The target was large ribosomal subunit protein uL24.

Target sequence: MHVKKGDKVQVITGKDKGKQGVILVAFPKENRVIVEGVNIVKKHSKPSQLNPQGGIITKEAPIHVSNVMPLDPKTGEPTRVGYKVEDGKKVRIAKKSGELLDK

Starting nanobody (VHH) sequence: QVQLVESGGGVVQPGRSLRLSCAASGFTISKFNMGWYRQAPGKQRELVARIGSDGSLTNYADSVKGRFTISRDNSKNTMYLQMNSLKPEDTAVYYCAAIKYSGDSGKDDYWGQGTQVTVSS

Backbone model:
Amino acid sequence: MHVKKGDKVQVITGKDKGKQGVILVAFPKENRVIVEGVNIVKKHSKPSQLNPQGGIITKEAPIHVSNVMPLDPKTGEPTRVGYKVEDGKKVRIAKKSGELLDK
Amino acid sequence: QVQLVESGGGVVQPGRSLRLSCAASGFTISKFNMGWYRQAPGKQRELVARIGSDGSLTNYADSVKGRFTISRDNSKNTMYLQMNSLKPEDTAVYYCAAIKYSGDSGKDDYWGQGTQVTVSS
Repeated sequence: MHVKKGDKVQVITGKDKGKQGVILVAFPKENRVIVEGVNIVKKHSKPSQLNPQGGIITKEAPIHVSNVMPLDPKTGEPTRVGYKVEDGKKVRIAKKSGELLDK
Repeated sequence: QVQLVESGGGVVQPGRSLRLSCAASGFTISKFNMGWYRQAPGKQRELVARIGSDGSLTNYADSVKGRFTISRDNSKNTMYLQMNSLKPEDTAVYYCAAIKYSGDSGKDDYWGQGTQVTVSS
């Protein structure tokens, strides 16, 4: 995956297009991520042992990584991911600016 | 029997501090993102703070940034909320939650019964 937990991203397609947020969880095997504030779902929960109060529960649901781009740390705009070798290790860069995405 | 139990609530004056604890039993919190939520009378439950399963990626509501600190100790199966510089607006029932971002919303999540925090002059 071109993105990882902790990246600031913008949603580039779908109902949440244009929203920005931080990746909270990554599912590499599914190519899915959970982004703060994105794909919010609501569920009415009845009181139960696991949720004694019940009520309306909202949380982010997974989206496919093709729906997001990381933000260029210099410009703040969505960027494609490039790579370079630094200290013998492959690191991600913002493709147009060359800025490091791995801090 | 899965259970989350909050403690550390109480009545305090503005400007004072409280430390909330959330002890888990019947499961280990290491697989869960954890969060503190609060609900004032007549209002919807709101997120106060969240912390990733490995302790990284803390996030706070704007109203509490710089005053509250979330932490977790997976070896004690416990999450904490340090609440400094308390204001009357922080008065609410505080709930801890263990959130699993992998399945049906609400079915894999665990919630405590809540602890009352009252800030009054």

All structures were computer models, and the effects on binding were predicted from them rather than measured.

The first trial changed the binder's Asn33 to Tyr in CDR1 (numbering is sequential along each chain). The asparagine had only grazed target Val25. The substitution was a predicted gain and became the baseline, the best design so far and the parent of the next variant. Tyr33 lay against target Leu24 and hydrogen-bonded to its backbone, so the longer side chain probably spanned a gap that asparagine could not.

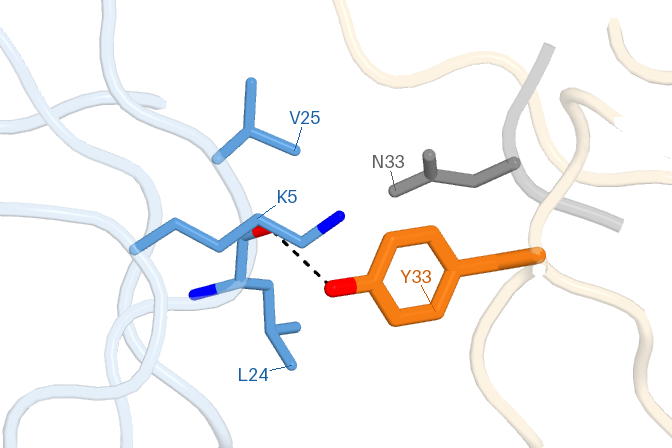
Asn33 to Tyr near target Lys5, Leu24 and Val25, with the old side chain in gray, the new one in orange and target residues in blue. In every panel, a dashed line is a polar contact in that particular model; the text goes by what most predictions agree on, which may be fewer bonds.

In CDR3, Gly103 made only faint contact with target Phe27, Glu30, Arg32 and Pro62, and the second trial changed it to Leu. This variant was expected to be a stronger binder and was carried forward. Leucine packed against all four residues, while binder Arg50 gained a salt bridge to target Glu36. The benefit likely came from covering a surface that glycine, with no side chain, had left open.

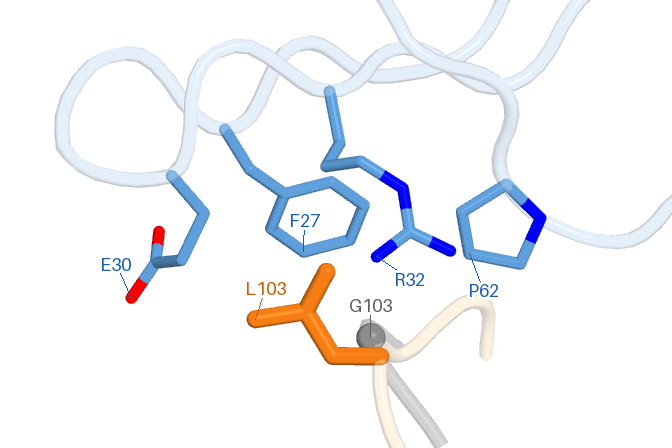
Gly103 to Leu beside target Phe27, Glu30, Arg32 and Pro62.

Next came Leu57 to Ile in CDR2, where the leucine rested on target Lys5. The substitution was predicted to be harmless but no improvement, and the baseline stood. Isoleucine touched target Gly6 and Val22 as well as Lys5, and the bridge from binder Arg50 to target Glu36 disappeared. The two similar aliphatic side chains apparently served about equally well.

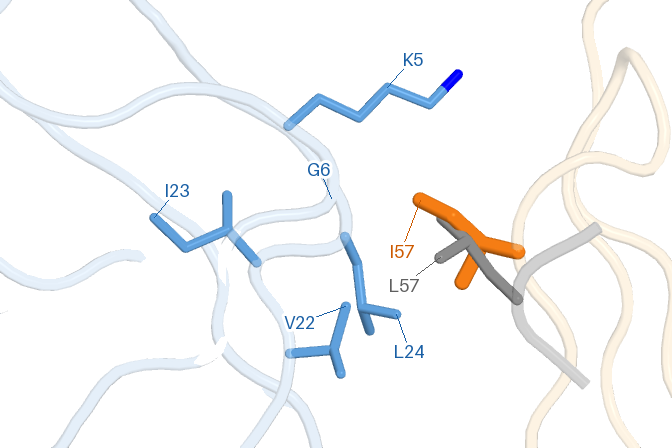
Leu57 to Ile near target Lys5, Gly6 and Val22.

The fourth trial changed Tyr101 to Ile, replacing a CDR3 ring that lay against target Leu24, Val25, Ile34 and Lys59. The result was a large predicted loss. Isoleucine kept the hydrophobic partners but no longer reached Lys59, which also lost a backbone hydrogen bond with binder Lys100 and its packing with binder Asp109. The tyrosine may therefore have helped organize the loop around that lysine.

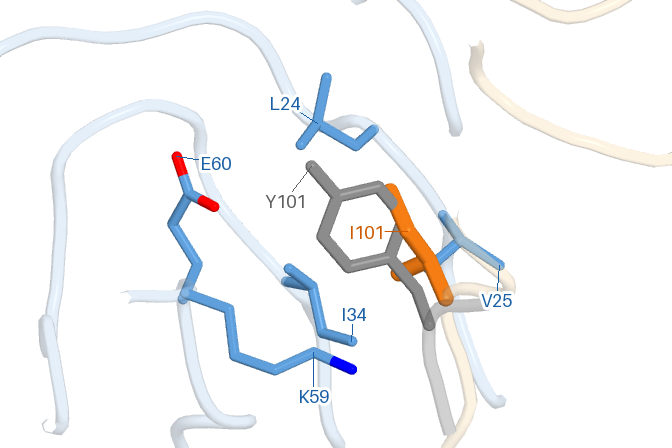
Tyr101 to Ile among target Leu24, Val25, Ile34 and Lys59.

Leu103 to Gln put a polar side chain where the binder's leucine covered target Phe27, Glu30, Arg32 and Pro62. Predicted binding was about the same, and leucine stayed. Glutamine retained only Phe27 and Glu30, which suggested that these were the part of the patch that mattered.

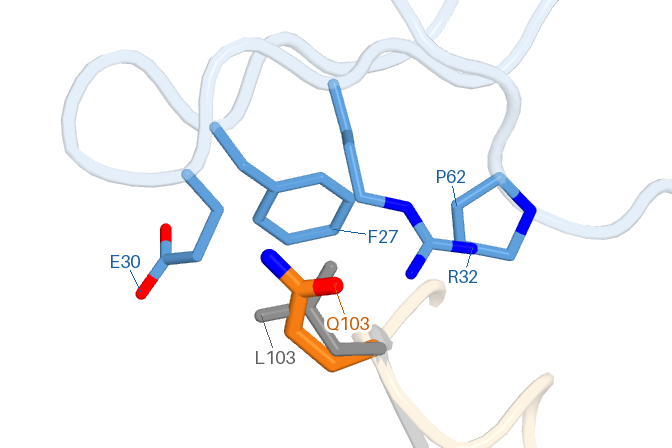
Leu103 to Gln beside target Phe27, Glu30, Arg32 and Pro62.

The sixth trial changed Asp109 to Thr in CDR3. The aspartate had packed against target Lys59 and formed a salt bridge with it. The variant was expected to be a far weaker binder and was set aside. It could not be placed reliably on the target, so its contacts were unknown, but a neutral threonine could not have replaced the charge pairing, and that was the likely cause.

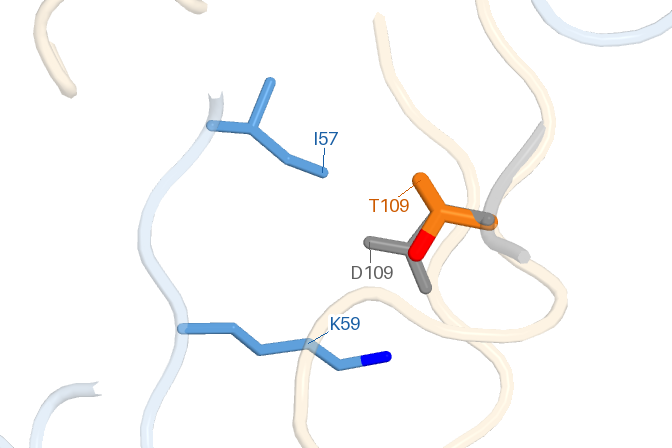
Asp109 to Thr, overlaid on the earlier design's pose, near target Ile57 and Lys59.

Tyr101 to Glu exchanged the binder's ring on target Leu24, Val25, Ile34 and Lys59 for a flexible acid. This was predicted to be harmful, and tyrosine was retained. Glu101 touched only Val25, and binder Tyr33 lost both its packing and its hydrogen bond with target Leu24. A carboxylate probably suited this largely hydrophobic surface poorly, although the contacts did not explain why it cost less than isoleucine had.

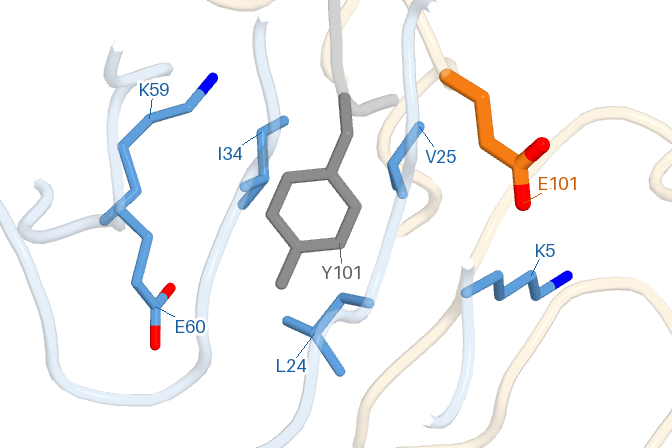
Tyr101 to Glu among target Leu24, Val25, Ile34 and Lys59.

The eighth trial, Leu103 to Tyr, returned to the binder residue facing target Phe27, Glu30, Arg32 and Pro62. It brought neither a predicted gain nor a loss and was not kept. Like glutamine, tyrosine contacted just Phe27 and Glu30, which again seemed sufficient. Elsewhere, binder Gln1 picked up a contact with target Gln49.

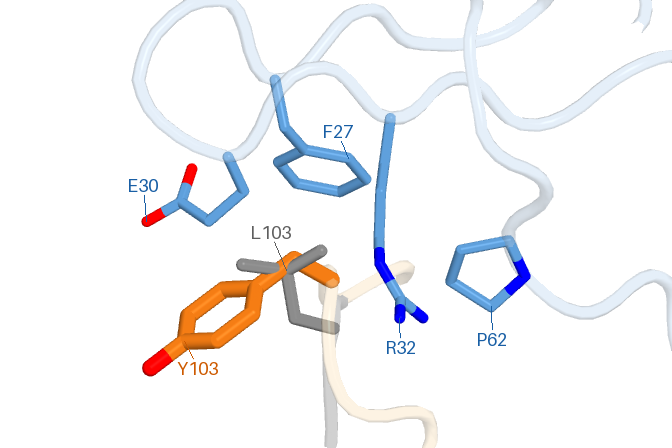
Leu103 to Tyr beside target Phe27, Glu30, Arg32 and Pro62.

Leu103 to Trp placed a still larger side chain over the leucine's four target partners. The substitution was predicted to be neutral, leaving the baseline as it was. Tryptophan also met only Phe27 and Glu30, so the site appeared to accept extra bulk without rewarding it.

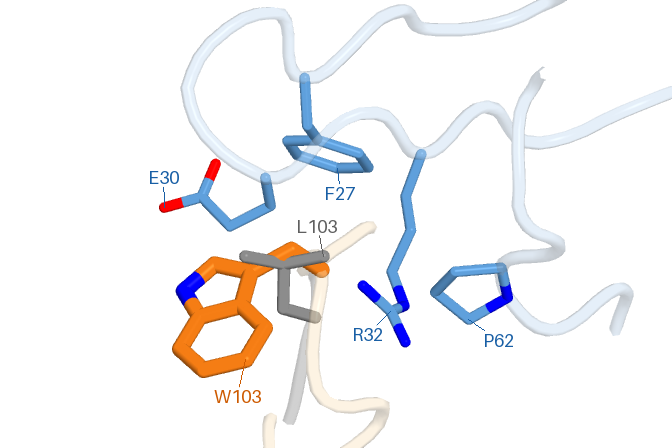
Leu103 to Trp beside target Phe27, Glu30, Arg32 and Pro62.

In the tenth trial, Leu103 to Ile altered only the branching of the side chain on that same patch. The variant was expected to bind about as well as the baseline, which kept its leucine. Isoleucine preserved the contacts with target Phe27, Glu30, Arg32 and Pro62. Together, the variants at 103 implied that reaching Phe27 and Glu30 counted for more than exact shape or polarity.

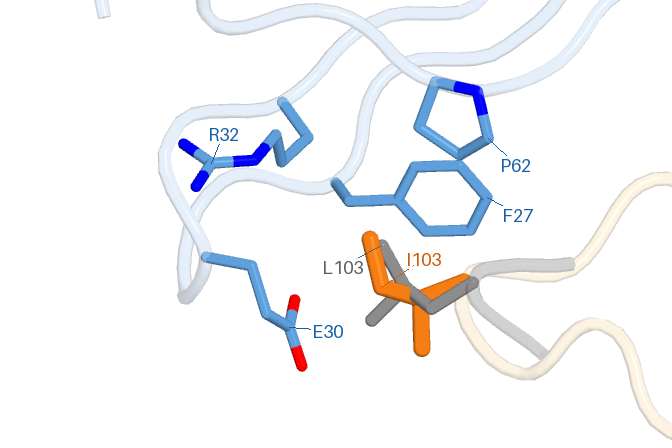
Leu103 to Ile beside target Phe27, Glu30, Arg32 and Pro62.

The eleventh trial combined Leu57 to Tyr in CDR2 with Tyr110 to Met in CDR3. The leucine had touched target Lys5, and the tyrosine target Leu50. The pair was predicted to be helpful, and both substitutions entered the baseline. Tyr57 lay across target Val22, Leu24 and Glu36 and hydrogen-bonded to Glu36, which lost its salt bridge with binder Arg50. Met110 stayed on Leu50. The new contacts made Tyr57 a plausible contributor, but neither substitution was tested alone, so the gain could be assigned only to the pair.

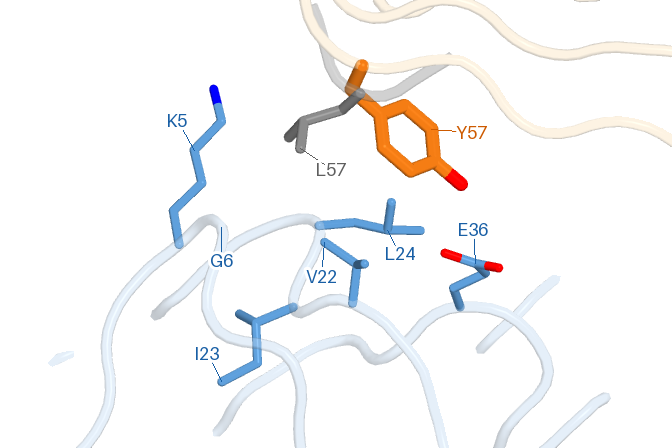
Leu57 to Tyr near target Lys5, Val22, Leu24 and Glu36.

Asp109 to Thr was then tried on this new baseline, in which the aspartate still paired with target Lys59. Once more the predicted loss was large, and aspartate stayed. Modelling again gave no dependable placement, suggesting that the changes at 57 and 110 could not make up for the missing salt bridge.

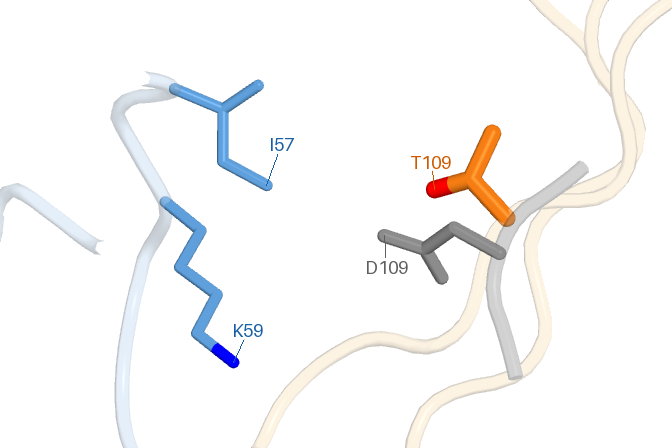
Asp109 to Thr near target Ile57 and Lys59.

The thirteenth trial changed Tyr57 to Pro, at the binder residue that covered target Val22 and Leu24 and hydrogen-bonded to Glu36. The variant was expected to be a weaker binder and was dropped. Proline reached only Val22. The loss of the ring and its hydroxyl was a likely reason, though proline's constrained backbone might also have disturbed CDR2.

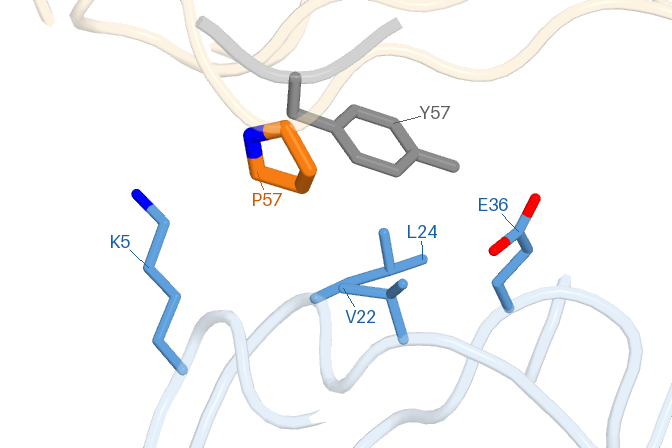
Tyr57 to Pro near target Lys5, Val22, Leu24 and Glu36.

Two CDR3 substitutions followed together, Tyr101 to Val and Leu103 to Tyr. The old tyrosine had contacted target Leu24, Val25, Ile34 and Lys59, and the leucine target Phe27, Glu30, Arg32 and Pro62. The combination was predicted to be very harmful and was not adopted. Its modelled complex was too uncertain for contacts to be read. Because Leu103 to Tyr alone had been harmless on an earlier baseline, the short valine at 101 was the likelier cause, though a joint effect remained possible.

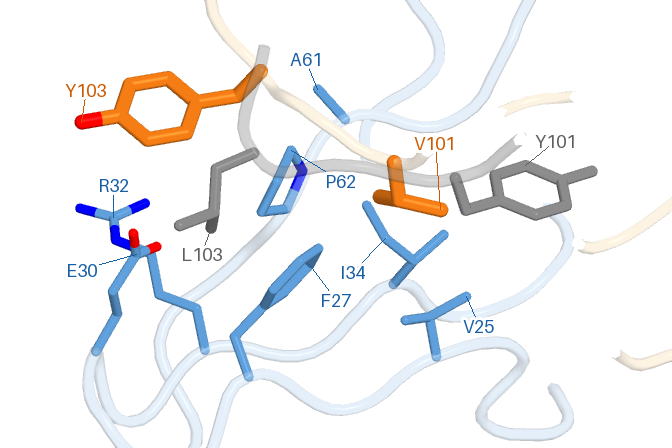
Tyr101 to Val and Leu103 to Tyr near target Val25, Phe27, Glu30, Arg32, Ile34 and Pro62.

The fifteenth trial changed Ile99 to Trp, enlarging a CDR3 residue that just brushed target Lys59. A large predicted loss followed, and isoleucine was kept. Tryptophan did pack against Lys59, and new polar contacts formed from binder Tyr101 to target Glu60 and from binder Asp109 to target Lys43. However, binder Val2, Arg45 and Tyr57 lost their contacts with target Leu50, Gly54 and Val22, respectively. Such scattered losses suggested that the bulky ring had shifted how the whole nanobody sat.

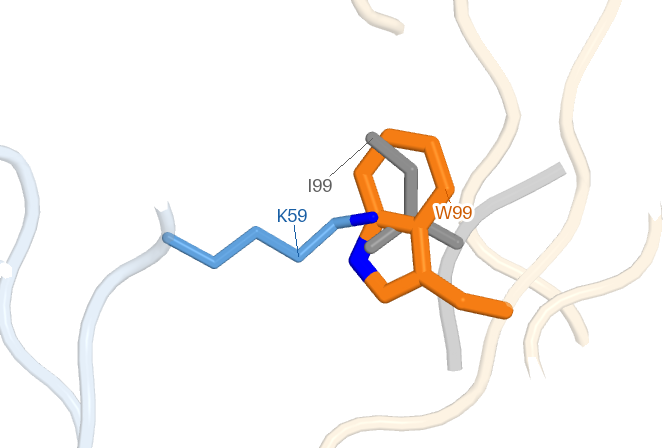
Ile99 to Trp beside target Lys59.

Tyr101 to His put a smaller, more polar ring where the binder's tyrosine met target Leu24, Val25, Ile34 and Lys59. This variant was expected to be a much weaker binder, so the baseline held. Histidine kept Leu24 and Ile34 and hydrogen-bonded to target Glu60, but gave up Val25 and Lys59. Every replacement at 101 with readable contacts had lost Lys59, which pointed to tyrosine's reach from the hydrophobic patch to that lysine as its likely advantage.

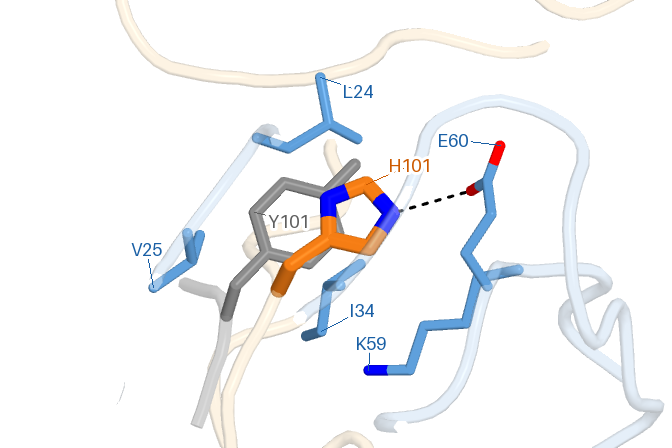
Tyr101 to His among target Leu24, Val25, Ile34, Lys59 and Glu60.

The best design overall came from the eleventh trial and carried Asn33 to Tyr, Leu57 to Tyr, Gly103 to Leu and Tyr110 to Met. It was expected to be a far stronger binder than the starting nanobody, and its interface was modelled with confidence.

Final sequence: QVQLVESGGGVVQPGRSLRLSCAASGFTISKFYMGWYRQAPGKQRELVARIGSDGSYTNYADSVKGRFTISRDNSKNTMYLQMNSLKPEDTAVYYCAAIKYSLDSGKDDMWGQGTQVTVSS

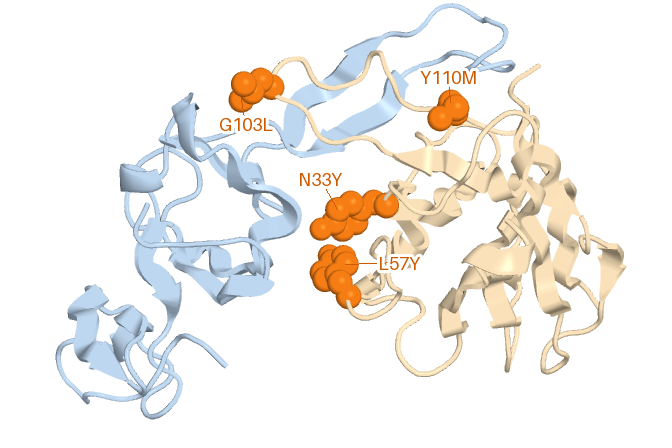
The final complex, with the target in pale blue, the binder in pale orange and the side chains that differ from the start as orange spheres.

The predictions favored a binder whose CDR3 engaged target Lys59 through both an acidic Asp109 and an aromatic Tyr101, the latter also covering target Leu24, Val25 and Ile34. They favored tyrosine at binder position 33, long enough to hydrogen-bond to the backbone of target Leu24, and tyrosine at 57, against target Val22, Leu24 and Glu36, in company with Met110 on target Leu50. Binder position 103 benefited from a side chain that reached target Phe27 and Glu30, with Leu, Ile, Gln, Tyr and Trp serving about equally. The framework also formed part of the modelled interface, notably where Trp111 made a backbone hydrogen bond with target Leu50 and lay against Asn51 and Ile57, but it was never varied.

The changes to avoid, by these predictions, were a neutral threonine at 109, a smaller or charged residue at 101, proline at 57, glycine at 103 and the bulk of tryptophan at 99.